# Reading a Nanobody Interface on a Bacterial Killer Protein

## The target and its site

The target is a plasmid maintenance system killer protein from bacteria, and the sequence used here may be one domain of it. Proteins of this family are typically the toxin halves of toxin–antitoxin pairs. The binder is a nanobody, a single antibody domain that reaches its target mainly through three loops, CDR1 to CDR3. Residue numbers run sequentially along each chain as shown, not by an antibody numbering scheme.

Target sequence: MELHFKSRKLEKSCSVERESVRMWGAERSRVVRRRLAELAAAESLAVISCLPPARLHPLSGDRDGQFAVDVQHPFRLVFEPYQDEIPCLADGGVDKAKITAIRILGVEDYHGR

Starting nanobody: QVQLQESGGGLVQAGGSLRLSCAASGRTDSTLIIGWFRQAPGTEREFVAAIDWSDGDTYYADSVKGRFTISIDKAKNTVYLQMNSLKPEDTAVYYCAAILILSDRVWKIYWGQGTQVTVSS

This is the structural model for those sequences.
């Protein structure tokens, strides 16, 4: 998939090793980099559902339409579909097989950070 | 915008070794990460190994750690995958892949054509 980033600062935190280690520490940064590579390599978001370590899951409530993958407990990489049309299934859920571009929103922890 | 050409695939017996090469040309100055994925029939492409273009940091799938070594020769714009202690489950098409940083905070992956690796028991 094509990966977009919310900001230049976020992209640098992902692409520049010194910035990644400063933000997340050495171990989490390697997992973040690996998750981003897996996302980039996937033809669609549906492929990430076949990747058990990532634990792809939708977010809910005021985060509806966003997704997360695990990067090291309690942290996750959060992103959203980033294309002109976002097809939905009959049940209203996003058709992940039709998502080929995403926007990375950040790395956050599950417990209010 | 980047062209990737793999070589070095073939047939090998279990316990044997192969060295894959990936020659990169074009916009190699925008390369963030370059490495290898593999795909067996009826499966999704899976990550094998990657190397950061700038600092040489390496990443490996758990299934290949200690057996495979990725390296880079920046002067030749070539990435190597040394595969030792090969197993029948390593049988796949191996794809070179490069992630480029495009303008405006966009990452895009580019693929080679793939090279077949077959490990017989």
């Amino acid at each position: 998939m094509e990966l977009h980033f919310k900001s230049r600062k976020l992209e640098k935190s992902c692409s520049v090793e010194r910035e990644s280690v400063r933000m997340w520490g050495a171990e989490r940064s390697r997992v973040v980099r690996r998750r981003l590579a897996e996302l980039a390599a996937a033809e669609s978001l549906a492929v990430i559902s076949c990747l058990p370590p990532a634990r792809l899951h939708p977010l809910s409530g005021d985060r509806d339409g966003q997704f997360a993958v695990d990067v090291q407990h309690p942290f996750r990489l959060v992103f959203e579909p980033y294309q002109d049309e976002i097809p939905c299934l009959a049940d209203g859920g996003v058709d992940k097989a039709k998502i080929t571009a995403i926007r990375i929103l950040g790395v956050e922890d599950y417990h209010g950070r | 915008q980047v062209q990737l050409q793999e070589s070095g695939g073939g047939l090998v017996q279990a316990g044997g070794s192969l060295r894959l090469s990936c020659a990169a040309s074009g916009r190699t100055d925008s390369t963030l990460i370059i490495g290898w994925f593999r795909q067996a029939p009826g499966t999704e492409r899976e990550f094998v190994a990657a190397i950061d273009w700038s600092d040489g940091d390496t990443y490996y799938a758990d299934s290949v750690k200690g057996r495979f070594t990725i390296s880079i020769d920046k002067a030749k714009n070539t990435v190597y995958l040394q595969m030792n202690s090969l197993k029948p489950e390593d049988t796949a098409v191996y794809y070179c892949a490069a992630i480029l940083i495009l303008s405006d905070r966009v990452w895009k992956i580019y693929w080679g054509q793939g090279t077949q690796v077959t490990v017989s028991s």

The site combined a strand edge (target E2, L3, H4, F5) with helices offering three kinds of surface: positive (R30, R33), negative (E11, E17) and small and greasy (A37, A40, A41). In the starting model, binder W107 in CDR3 sat at the center, touching L3, F5, E11, C14, S15 and L36. Binder I99 and I109 covered the alanines, V106 met E2 and H4, and R105 lay along S7, R8 and E11. In CDR2, D52 formed a salt bridge with R33, Y59 rested on R30, and D55 and D57 both sat near E17, which shares their negative charge.

The structures and binding effects described here were all computed; none was measured in a laboratory.

## CDR2 beside R30 and E17

Trial 1 tested L32P + Y59R on the starting design. The pair was predicted to be strongly deleterious, and the current lead stayed as it was. Before the swaps, L32 touched target S15 and Y59 lay against target R30; afterward, the model gave no reliable placement for either residue. Arginine at 59 would set positive charge beside positive R30, a plausible cause, though L32P may share the blame.

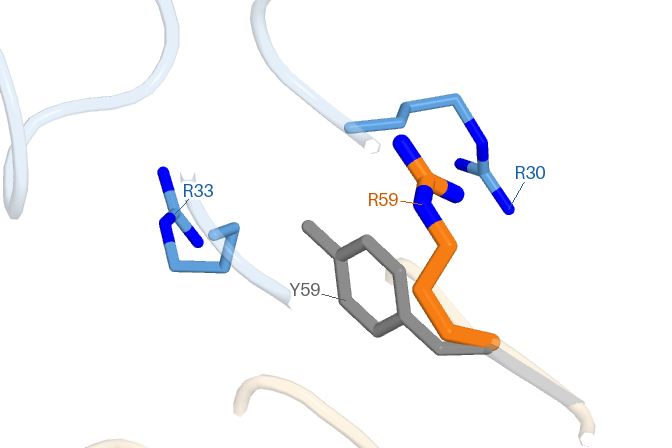
Y59R, with the old side chain in gray, the new one in orange and target R30 and R33 in blue, laid onto the earlier design's pose. The close-ups each come from a single predicted structure, whose polar contacts are dashed; the text goes by what most predictions agree on, which may be fewer bonds.

Trial 2 tested Y59N + R105P. The predicted effect was strongly negative, so neither swap was kept. Y59 had its contact with target R30, while R105 shared a backbone-to-backbone hydrogen bond with F5 and touched S7, R8 and E11. No trustworthy pose remained to show what replaced them. Proline lacks arginine's long, charged side chain, which may have mattered, but the trial cannot separate the two swaps.

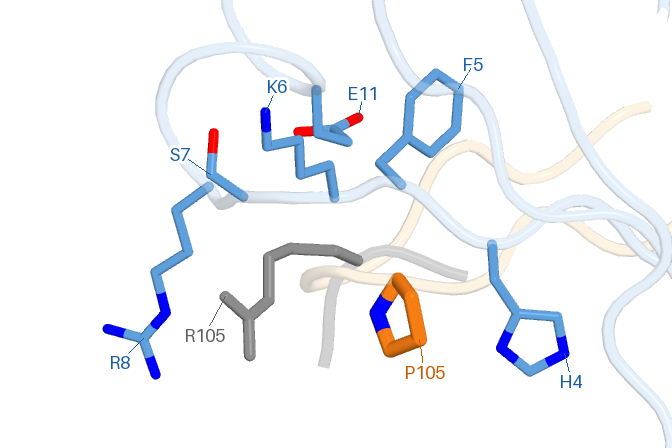
R105P laid onto the earlier design's pose, with target H4, F5, K6, S7, R8 and E11.

Trial 3 tested D57G + D104S. Together they were predicted to be neutral, and the lead was unchanged. G57 no longer placed a negative charge near target E17, but it made no steady contact of its own, and the neighboring T58 lost its backbone hydrogen bond to R30. These changes may have offset each other. Position 104 had no steady contact before or after.

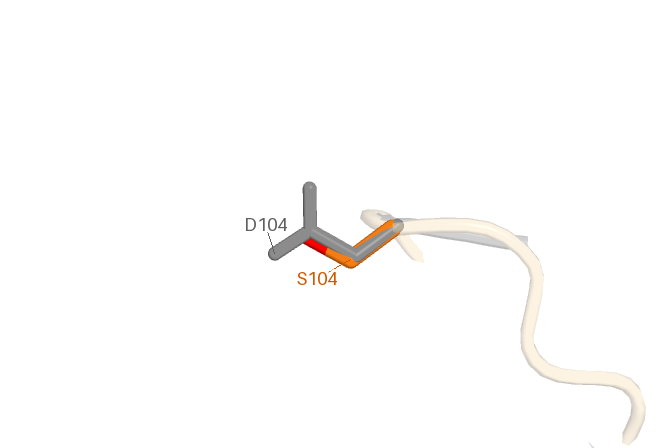
D104S, with no target residue close enough to be drawn.

## CDR3 along E11, and the arginine patch

Trial 4 tested I101H + R105T. The predicted effect was strongly negative, and the lead held. I101 had only grazed target E11 and S15, whereas R105 had the broader set of contacts with F5, S7, R8 and E11. The variant's pose was too uncertain to read. Threonine is much shorter than arginine and may not have spanned the same surface, though I101H remains a possible contributor.

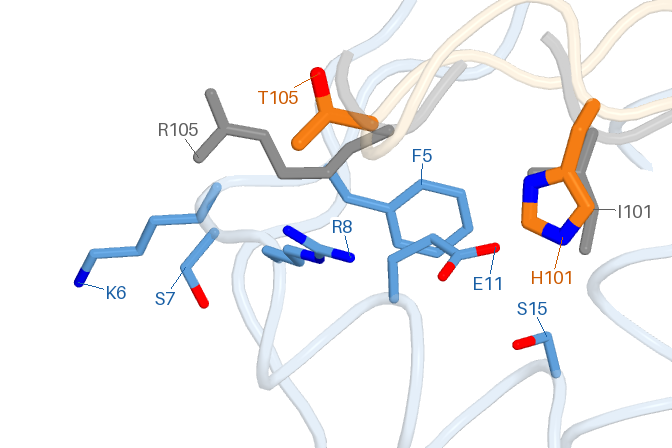
R105T and I101H, with target F5, K6, S7, R8, E11 and S15.

Trial 5 tested I33L + Y59F. The pair was predicted to be beneficial, and both swaps were carried into a new current lead. L33 made only light contact with target R33 and A37, where I33 had sat firmly against R33. F59 now lay against both R30 and R33, where Y59 had reached only R30. That wider aromatic contact may explain the gain, but no variant separated it from I33L.

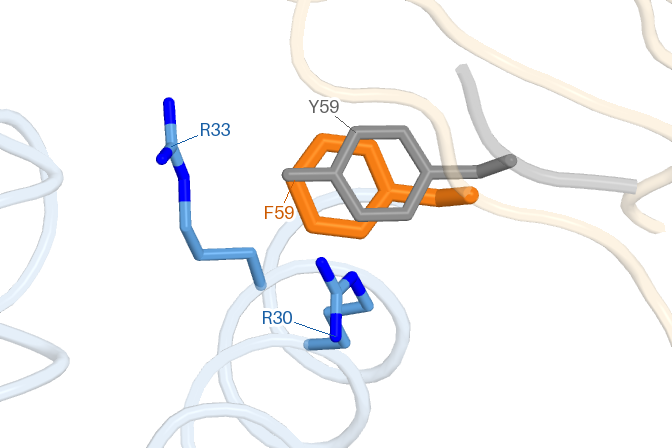
Y59F, with target R30 and R33.

Trial 6 tested F59E + I99W on that lead. The predicted effect was strongly negative, and both were dropped. F59 had covered R30 and R33, and I99 had nestled against A37 and A40; neither replacement could be placed with confidence. Charge alone would favor glutamate beside two arginines, so tryptophan's bulk against the small alanines may be the likelier problem, though loss of the aromatic ring at 59 is also possible.

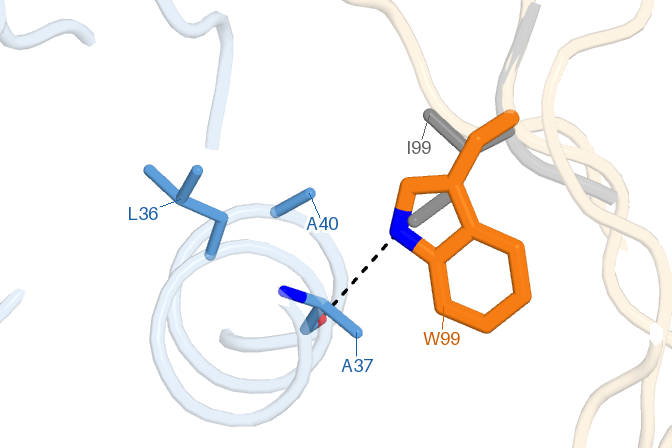
I99W, with target L36, A37 and A40.

## The alanine surface and the center of CDR3

Trial 7 tested I99V + I109Y. It was predicted to be strongly deleterious, leaving the lead in place. I99 had touched A37 and A40, and I109 had touched A40 and A41, but the new pose was unreliable. Tyrosine is larger and more polar than isoleucine, so it may have suited the alanines poorly; the smaller change at 99 cannot be excluded.

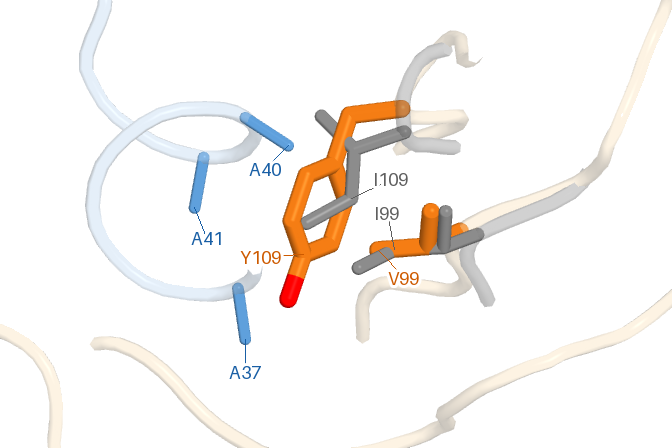
I109Y and I99V, with target A37, A40 and A41.

Trial 8 tested F59Y + W107L. The predicted effect was strongly negative, and the lead stayed. W107 had held a backbone-to-backbone hydrogen bond with L3, a further hydrogen bond to E11, and broad contact across the strand and helix. The variant had no dependable pose. Tyrosine had already occupied position 59 in the starting design, so suspicion falls on leucine, which is smaller and lacks tryptophan's aromatic surface.

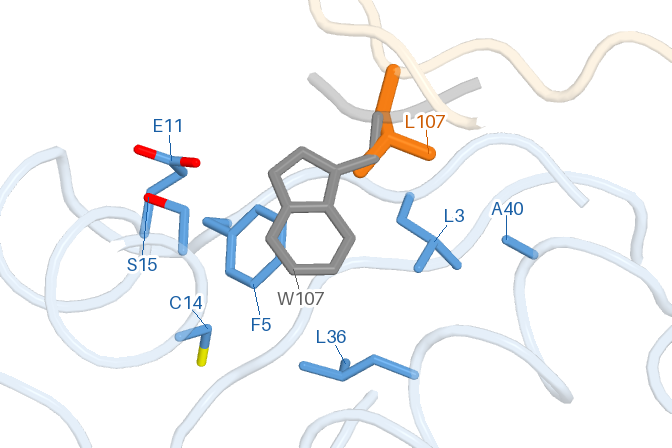
W107L laid onto the earlier design's pose, with target L3, F5, E11, C14, S15, L36 and A40.

Trial 9 tested F59R + D104R. These were predicted to be strongly deleterious together, and neither was kept. In the lead, F59 lay on R30 and R33, and D104 now rested against R8. Both swaps brought positive charge toward positive target residues, a likely source of repulsion, although the model could not settle on a pose to confirm it.

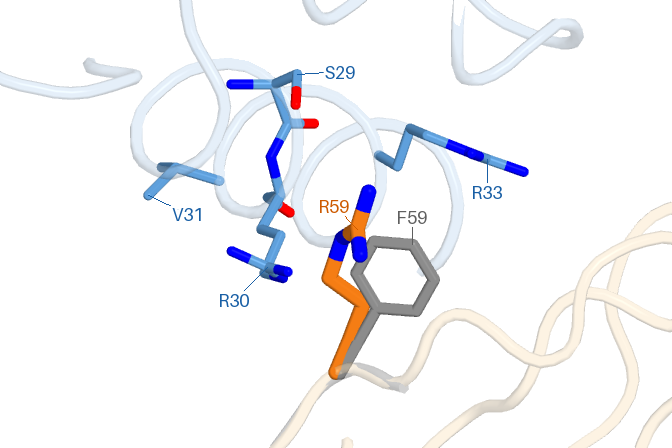
F59R laid onto the earlier design's pose, with target S29, R30, V31 and R33.

Trial 10 tested D55Q + I109Y. The predicted effect was again strongly negative, and the lead was retained. D55Q removed a negative charge near E17, which might have been expected to help, while I109Y replaced the isoleucine on A40 and A41. No reliable contacts could be read. Y109 had also been present in trial 7, so it is a reasonable suspect, though it was never tested alone.

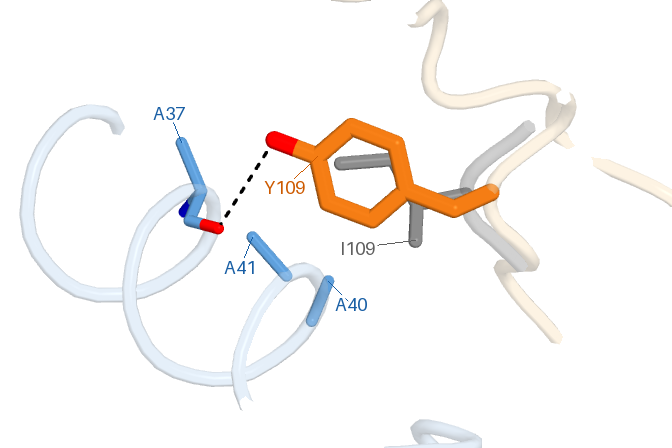
I109Y, with target A37, A40 and A41.

## Charges facing R33, E17 and E2

Trial 11 tested D52E + F59W. The pair was predicted to be neutral, and the lead did not change. E52 preserved the salt bridge with target R33 but also brought its negative charge near E17. W59 kept contact with R30 but lost R33. Retaining both the charge pairing and an aromatic side chain may be why little changed.

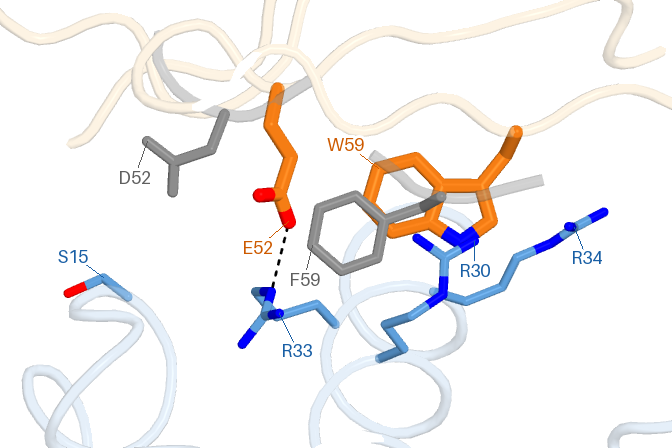
F59W and D52E, with target S15, R30, R33 and R34.

Trial 12 tested D57A + V106R. It was predicted to be beneficial, and both swaps joined the lead. D57 had been near the like-charged E17 while also forming a salt bridge with R30; A57 gave up both and only skimmed E17. R106 kept V106's contacts with E2 and H4 and added a salt bridge with E2. That new pairing of opposite charges may have helped, but the credit belongs to the pair.

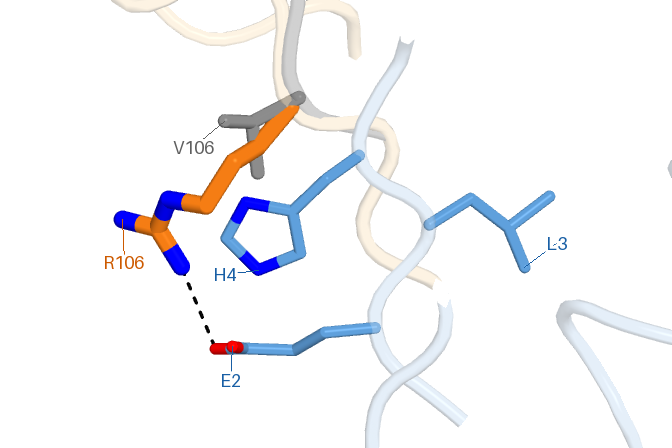
V106R, with target E2, L3 and H4.

Trial 13 tested L32I + I101A. The swaps were predicted to be neutral and were not adopted. I32 touched S15 just as L32 had, while A101 made a weaker contact with E11 than I101 did. Elsewhere, the side chain of R105 gained a hydrogen bond to the backbone of target K6. Isoleucine and leucine are similar in size and greasiness, which fits the small change at 32.

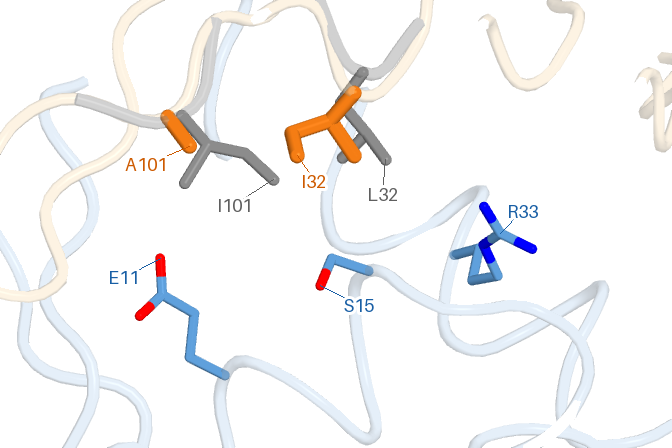
L32I and I101A, with target E11, S15 and R33.

Trial 14 tested D55S + F59Y. The predicted effect was positive, and both entered the lead. S55 rested against E17 without D55's competing negative charge. Y59 kept F59's contacts with R30 and R33 and added a hydrogen bond to R33. Around them, F47 met E38, A57 settled against E17, and W107 exchanged its hydrogen bond to E11 for one to S15. Relief of the charge clash is a plausible reason, but Y59 may have contributed too.

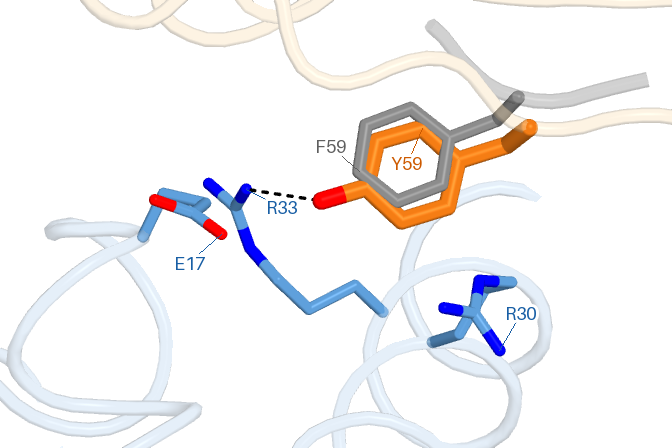
F59Y, with target E17, R30 and R33.

## The strand edge and the CDR3 core

Trial 15 tested D52E + R106F. The pair was predicted to be deleterious, and the lead was kept. E52 still formed its salt bridge with R33, again close to E17. F106 touched E2 and H4 but could not replace R106's salt bridge with E2, a likely loss. F47 also left E38, and A57 left E17, while S55 exchanged its packing there for a hydrogen bond.

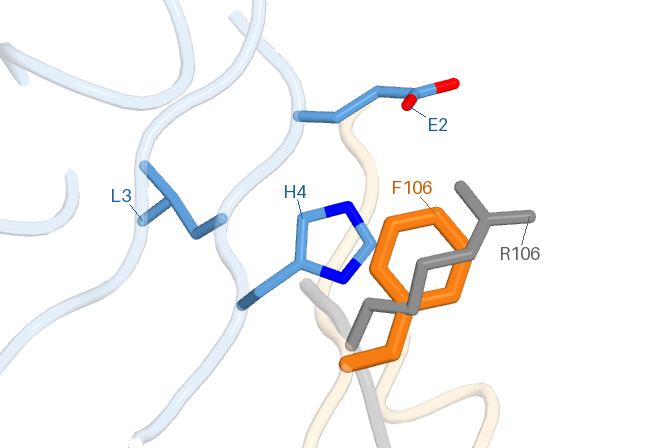
R106F, with target E2, L3 and H4.

Trial 16 tested A57N + W107A. The predicted effect was negative, and neither swap was kept. N57 stayed against E17 and gained a hydrogen bond to it. A107 retained the backbone bond with L3 and contact with L3 and F5, but lost C14, S15 and L36, along with the hydrogen bond to S15. Alanine's small side chain probably accounts for much of the loss.

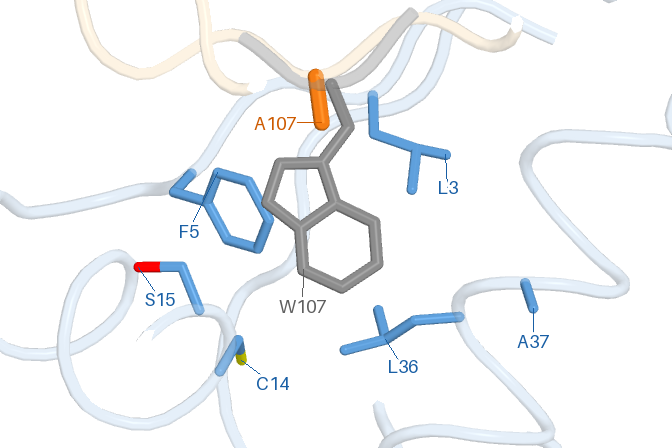
W107A, with target L3, F5, C14, S15, L36 and A37.

Trial 17 tested R105H + I109M. Together they were predicted to be neutral, so the lead stood. H105 still touched R8 but lost E11, while M109 covered A40 and A41 as I109 had. Methionine is also greasy and flexible, which fits its tolerance there.

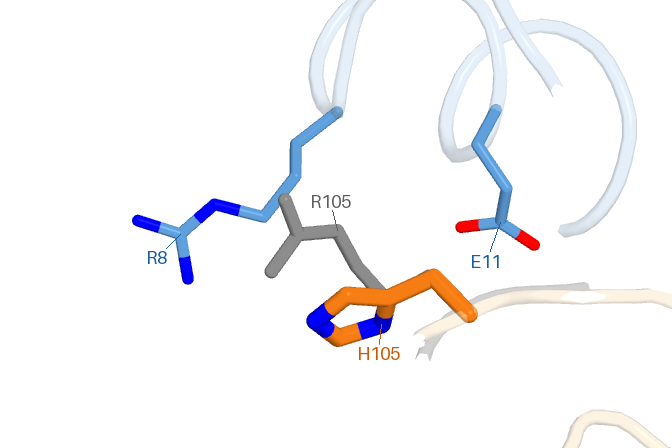
R105H, with target R8 and E11.

Trial 18 tested L33P + I101T. It was predicted to be strongly deleterious, and the lead remained. P33 sat against target R33, and T101 formed a hydrogen bond to E11; F47 lost E38, and S55 lost E17. These contacts do not explain so large a drop. Proline's restricted backbone may have disturbed CDR1, but that is only an inference.

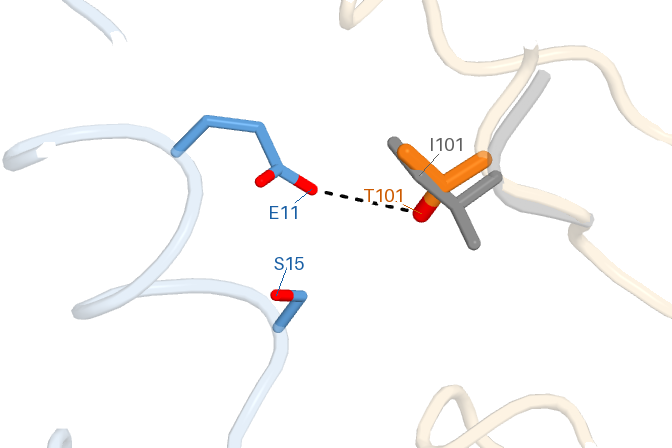
I101T, with target E11 and S15.

## The finished interface

The overall best was the lead from trial 14. It differed from the starting design by I33L, D55S, D57A and V106R; position 59 had passed through phenylalanine and returned to tyrosine. Its predicted effect relative to the start was strongly positive, with a confidently modelled interface.

Final nanobody: QVQLQESGGGLVQAGGSLRLSCAASGRTDSTLLIGWFRQAPGTEREFVAAIDWSSGATYYADSVKGRFTISIDKAKNTVYLQMNSLKPEDTAVYYCAAILILSDRRWKIYWGQGTQVTVSS

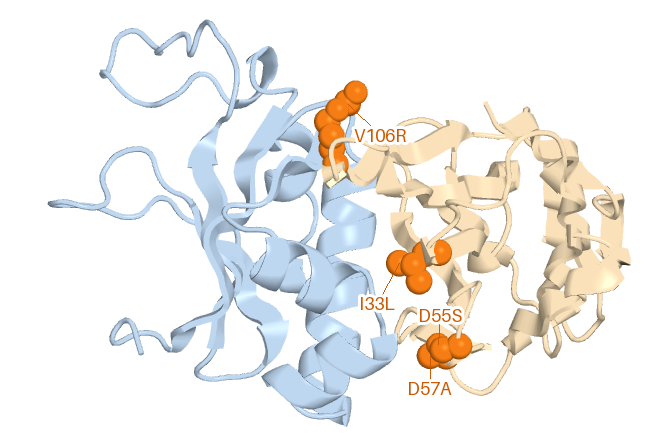
The whole final complex, with the target in pale blue, the binder in pale orange and the side chains that differ from the start as orange spheres.

## What this target wants from a binder

The predictions favor a large aromatic residue at binder position 107, reaching from target L3 and F5 to C14, S15 and L36. Both smaller replacements, leucine and alanine, appeared in losing pairs. At 59, they favor an aromatic side chain over target R30 and R33: tyrosine, phenylalanine and tryptophan all appeared in designs that held or gained ground, while arginine, asparagine and glutamate appeared only in losing pairs. The choice between tyrosine and phenylalanine remains unresolved.

Facing target R33, a negative charge at 52 is favored. Near target E17, the gains came with small, uncharged residues at 55 and 57, although glycine at 57 brought none and every swap had a partner. At 106, arginine looks well matched to target E2, with phenylalanine a poorer substitute.

Against target A37, A40 and A41, greasy side chains at 99 and 109 are the safer choice. Methionine was tolerated at 109, whereas tyrosine there and tryptophan at 99 came with large predicted losses. Position 105 accepted histidine but not, in the pairs tried, threonine or proline. Proline in CDR1, at 32 or 33, is also best avoided, as is extra positive charge beside target R8, R30 or R33.